# Side-chain swaps in a minibinder against SGO_1818

The target was the UPF0310 protein SGO_1818 from Streptococcus gordonii.

Target sequence: MTRFWIGVVSKEHVLRGVEGGFCQVCHGKKAPLNRMKKGDYLLYYSPKYQMNDQEKLQAFTAVGKILDDTAYQVEMFEDFFPFRRDVSYYQPVKDCPIEQIRQHPQWRQYASQLRYGHFEVSKDFFLYVFDQMKVDRSRNN

Starting binder sequence: MVVRRRRLEAHLETWWLEDAEQWMTDLYVGRRGRRPDYIGSFSDKDPRRALRKALRFALRILLKA

This is the structural model for those sequences.
């Protein structure tokens, strides 16, 4: 059964993961990654774009599919080896500000869970957000 | 807030996450003079505790480097 997840990560780090084909959540912990199975979907919520931003971003910023069941470690710094999973990200996407989704009946429940950094959501909520992240190709040129 | 130890710097930023009603402290770490990488965010109802959680994690990285 395919499950749907939210991870809380700044947009700058989300974009590094999109470029590198990986996900990393919850200070690089393994356990949150182990809860996800191959074929699960990950939706990123980004409260901020980057360090020292004066304005809030508060938007969903990426959607991806978990590619395998194995977390692996990388070295980011001496003695810091966070865990990652390989992810296939949908591109192109546009940010979905939370203003566009606050009326969804499950939002209040999920908003309170953002403090955990990684948690499961319903398929209905995931699709509601993802639909708003799709880029409209009918307007090209 | 910036915490420096040897070649590494930790940058900690505490802010209010309205929809979760939690204070968040973001932790970035990098080598001096280079762009730091986002490590994670730490939450608490009290901004001082959110900061302390992030600082403890940062010091584990900085003191071992």

Nothing was measured at the bench, and all structures and effects on binding are a model's predictions.

1. The first mutant combined Gln22→Ser and Met24→Phe in the binder's third strand with Arg48→Glu in its helix. Computed binding went up, and it became the parent sequence. Phe24 lay against target Arg115, whereas methionine had found no steady partner. Position 22 still met Arg115, and position 48 made no lasting contact either way. An aromatic face suits arginine's flat guanidinium group, but no single swap could be credited.

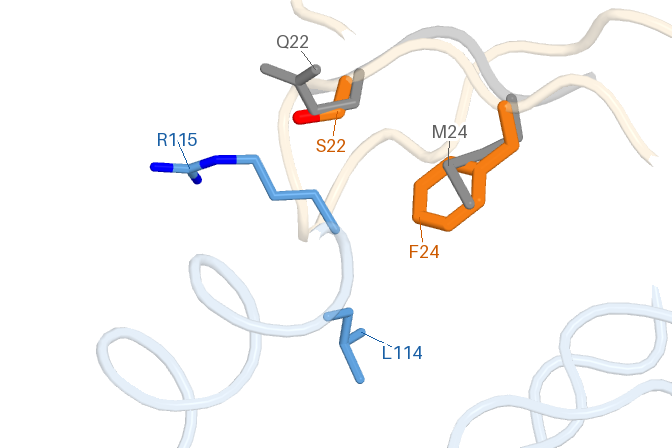
Gln22→Ser and Met24→Phe near target Leu114 and Arg115, with old side chains gray, new ones orange and target residues blue. Only one of the repeated predictions is pictured each time, with dashes for its possible hydrogen bonds; the text goes by what most predictions agree on, which may be fewer bonds.

2. Val29→Ile, in the third strand, left computed binding about level and was not kept. Both side chains rested on target Phe77, so the extra carbon apparently added little.

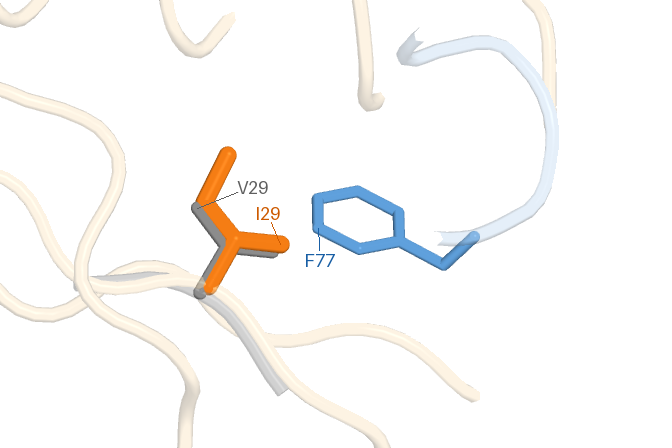
Val29→Ile beside target Phe77.

3. Arg7→His in a loop, Glu13→Asn in the second strand and Phe24→Gln were together predicted to destabilize the complex, and were dropped. Glu13 had formed a salt bridge with target Lys48 and a hydrogen bond to the backbone of target Asn52; the shorter, neutral asparagine only grazed them. Gln24 scarcely met target Arg115, and position 7 remained marginal. Either loss, at 13 or at 24, could have been responsible.

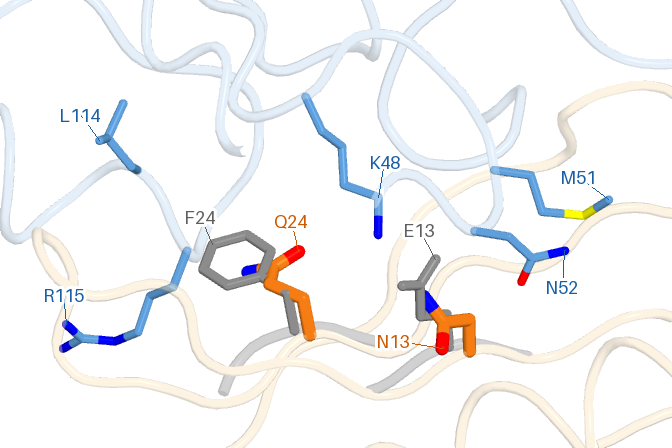
Glu13→Asn and Phe24→Gln with target Lys48, Met51, Asn52, Leu114 and Arg115.

4. The fourth-strand mutant Phe42→Thr ranked about the same as the parent sequence, which stood. The ring had leaned on target His27, which threonine hardly reached, suggesting that this contact was dispensable.

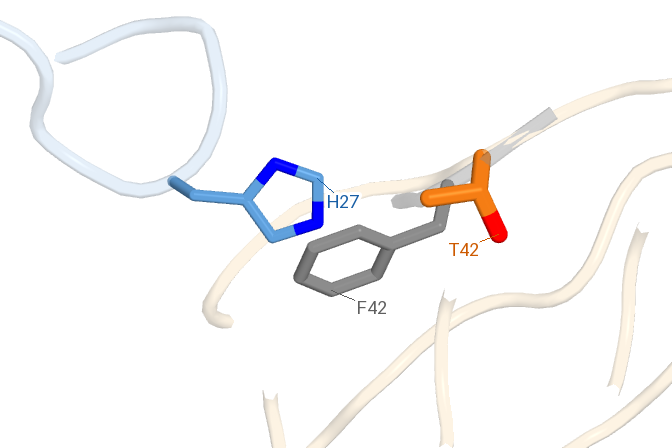
Phe42→Thr beside target His27.

5. Asp37→His, also in the fourth strand, was expected to help and was carried forward. Aspartate had paired with target Arg16 and touched target Met76, while histidine settled against target Phe77. Contact between rings may have been worth more here than the salt bridge, whose charges must shed water to pair.

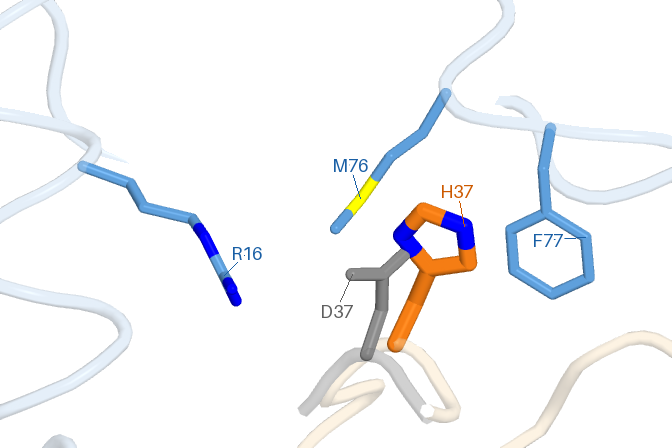
Asp37→His among target Arg16, Met76 and Phe77.

6. With Ile61→Leu in the helix, computed binding went down, so isoleucine stayed. Both isomers contacted target Phe80. Elsewhere, binder Lys45 and Lys64 lost their packing against target Arg115 and Asp79, respectively, although binder Arg6 gained salt bridges. Branching may have mattered to the fit, but the contacts gave no clear explanation.

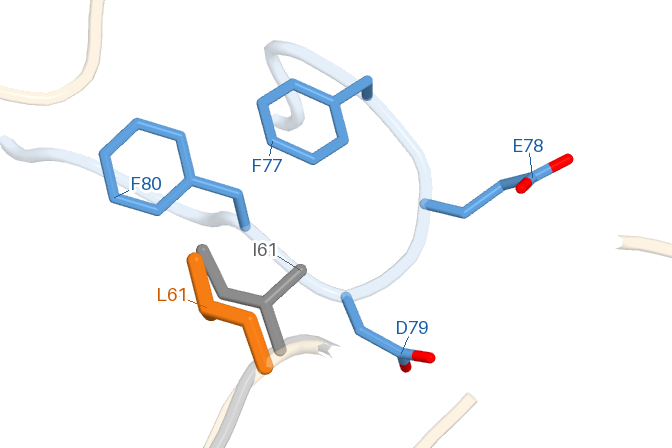
Ile61→Leu near target Phe77, Glu78, Asp79 and Phe80.

7. Ser43→Gly, in the fourth strand, was predicted to stabilize the complex and entered the parent sequence. Serine had pressed against target Arg115 and hydrogen-bonded to its backbone, whereas glycine merely brushed it. Meanwhile binder Leu17 traded target Leu114 for Tyr45 and Gln58, and binder Asp19 reached target Ile98. Removing the side chain perhaps let the sheet seat itself better.

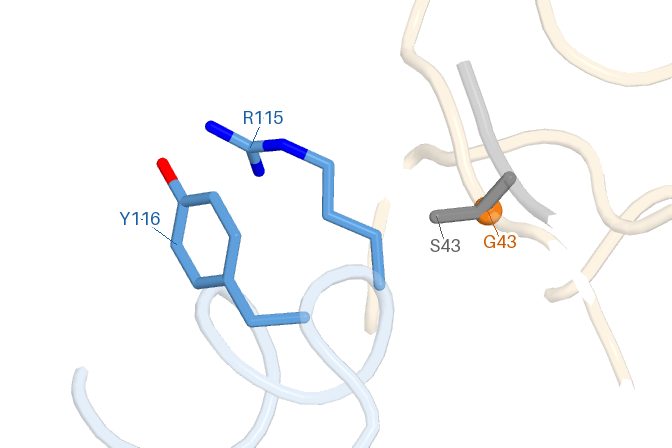
Ser43→Gly beside target Arg115 and Tyr116.

8. The second-strand mutant Trp15→Tyr ranked far higher and became the parent sequence. Tyrosine kept tryptophan's contacts with target Pro47 and Lys48 and added Lys56. Binder Leu17 left target Tyr45 and met Pro47 and Lys56, while binder Ser22 gained a hydrogen bond to target Arg115. The smaller ring plausibly fitted better among the proline and lysine side chains, letting its neighbors close in.

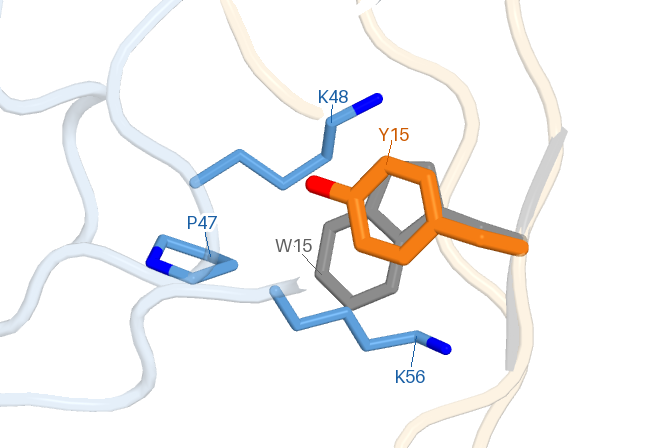
Trp15→Tyr among target Pro47, Lys48 and Lys56.

9. Lys64→His, near the end of the helix, made little difference to computed binding and was set aside. Lysine had lain against target Asp79, which histidine only skimmed. Binder Ala65 picked up that contact, possibly compensating.

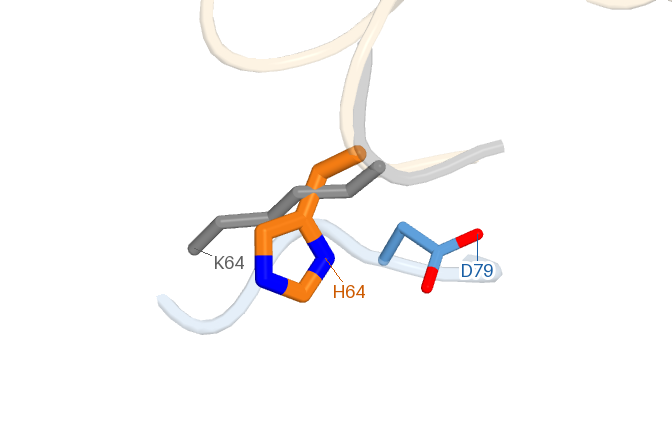
Lys64→His beside target Asp79.

10. Phe24→Asp was expected to hurt, and phenylalanine was retained. In the parent sequence the ring covered target Leu114 and Arg115; aspartate made only glancing contact with target Val8, Pro47 and Arg115. Binder Tyr15 and Leu17 also parted from target Lys56. This patch seemed to prefer a broad nonpolar surface to a negative charge, despite the nearby arginine.

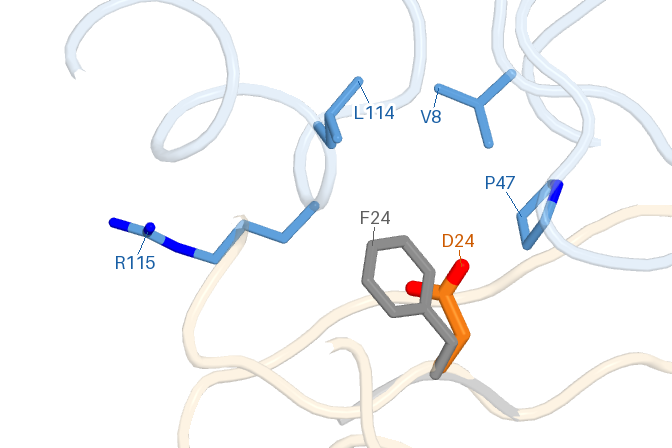
Phe24→Asp with target Val8, Pro47, Leu114 and Arg115.

11. Computed binding held roughly steady with the loop swap Ala20→Leu, which was not adopted. Alanine had touched target Leu114, and leucine extended to Tyr45 and Trp107 as well. However, binder Asp19 lost its hydrogen bond and packing with target Trp107, so gains and losses may have cancelled.

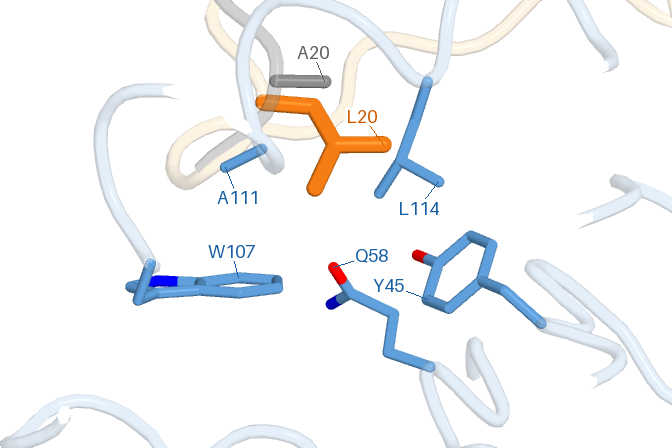
Ala20→Leu among target Tyr45, Gln58, Trp107, Ala111 and Leu114.

12. Ile39→Gln, in the fourth strand, ranked lower and was discarded. Isoleucine had nestled among target His27, Phe77 and Phe80, while glutamine kept only the phenylalanines. Binder His37 also lost target Phe77. A polar amide was probably a poor match for this aromatic patch.

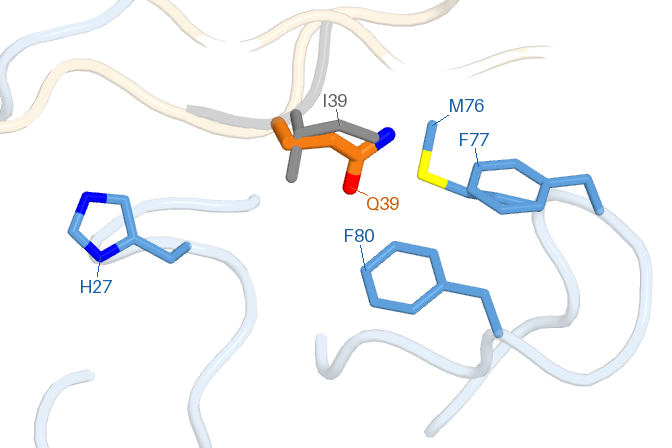
Ile39→Gln among target His27, Met76, Phe77 and Phe80.

13. A mutant combining Glu13→Asn, Tyr38→Phe in the fourth strand and Gly43→Ser was predicted to destabilize the complex, leaving the parent sequence in place. Asn13 again lacked the salt bridge to target Lys48 and the hydrogen bond to Asn52. Phe38 lost tyrosine's hydrogen bond to the backbone of target Ser10. Ser43 regained its bond to target Arg115 but undid an earlier favorable swap. This mutant alone could not apportion the decline.

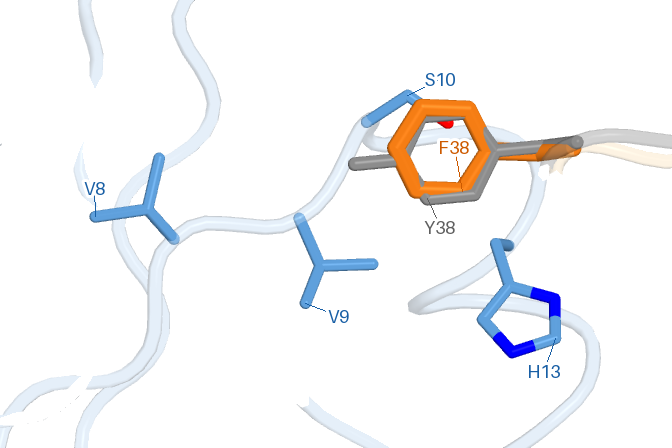
Tyr38→Phe, from the combined mutant, with target Val8, Val9, Ser10 and His13.

14. On its own, Tyr38→Phe ranked about level with the parent sequence and was not kept. The ring still lay against target Val9, Ser10 and His13, and the missing hydrogen bond seemed to cost little. That pointed to the swaps at 13 and 43, singly or together, as the source of the preceding decline.

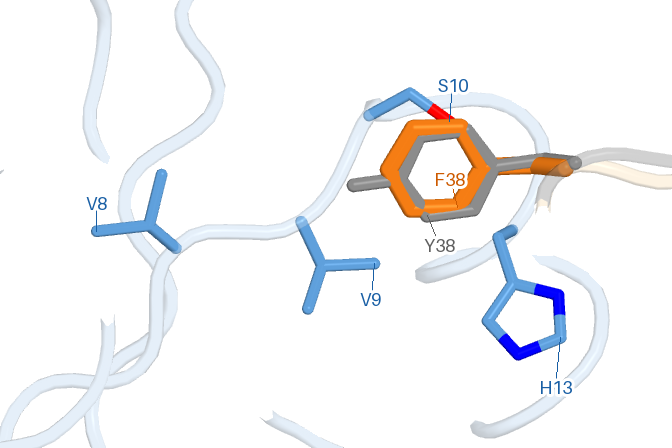
Tyr38→Phe alone, with target Val8, Val9, Ser10 and His13.

15. Asp26→Glu, in the third strand, was expected neither to help nor to hurt, and aspartate stayed. It had been at the edge of contact with target Lys48, whereas the longer glutamate hydrogen-bonded to target Ser10. Binder Tyr38 lost its own bond to that serine, suggesting an even exchange.

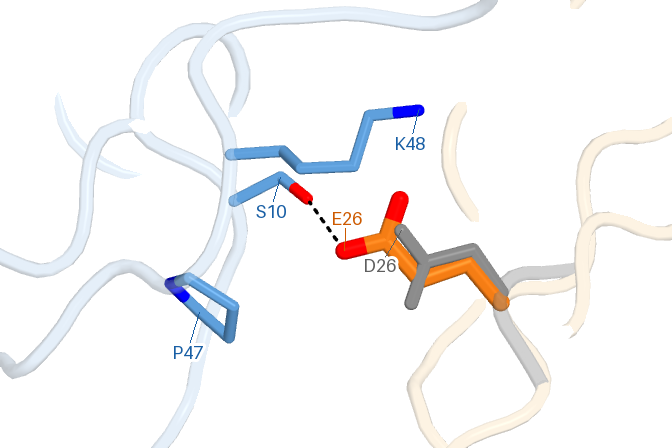
Asp26→Glu near target Ser10, Pro47 and Lys48.

16. Ile39→Val left computed binding essentially unchanged and was not carried forward. Like glutamine, valine kept target Phe77 and Phe80 and lost His27. Glutamine's penalty therefore more likely arose from its polarity than from the missing histidine contact.

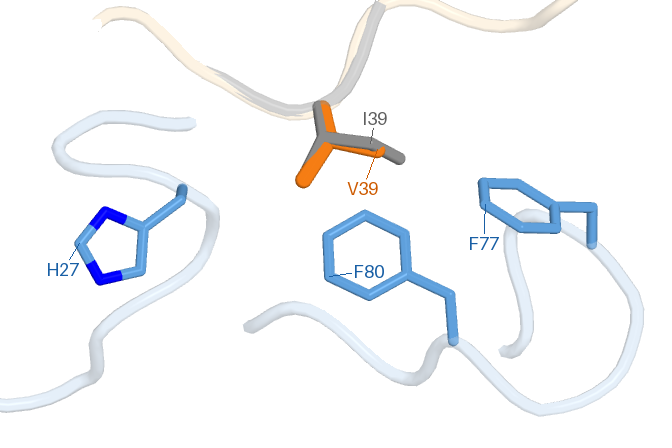
Ile39→Val among target His27, Phe77 and Phe80.

The best design overall was mutant 8, which carried Trp15→Tyr, Gln22→Ser, Met24→Phe, Asp37→His, Ser43→Gly and Arg48→Glu. It ranked far higher than the starting binder, and its interface was predicted with confidence.

Final binder sequence: MVVRRRRLEAHLETYWLEDAESWFTDLYVGRRGRRPHYIGSFGDKDPERALRKALRFALRILLKA

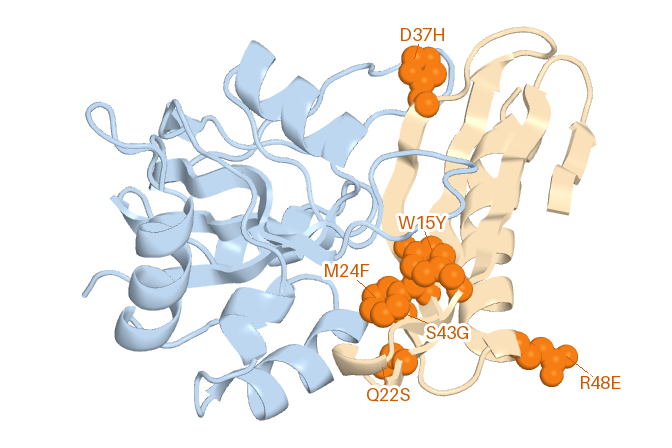
The whole final complex, with the target pale blue, the binder pale orange and side chains that differ from the start as orange spheres.

Against this target, the predictions favored well-fitted rings along the binder's sheet: tyrosine at 15 against target Pro47, Lys48 and Lys56, phenylalanine at 24 over target Leu114 and Arg115, and histidine at 37 beside target Met76 and Phe77. Either tyrosine or phenylalanine served at 38. Around target Phe77 and Phe80 they favored nonpolar, beta-branched side chains, with isoleucine or valine at binder position 39 and isoleucine at 61. Glycine was preferred at 43. Glutamate at 13, paired with target Lys48, appeared worth keeping, although it was never swapped alone.

The choices predicted to weaken binding were tryptophan at 15, aspartate at 24 or 37, glutamine at 39, serine at 43 and leucine at 61. Extra bulk at 20, 26 or 29 brought no computed gain. Overall, close packing seemed to count for more than an added hydrogen bond or salt bridge.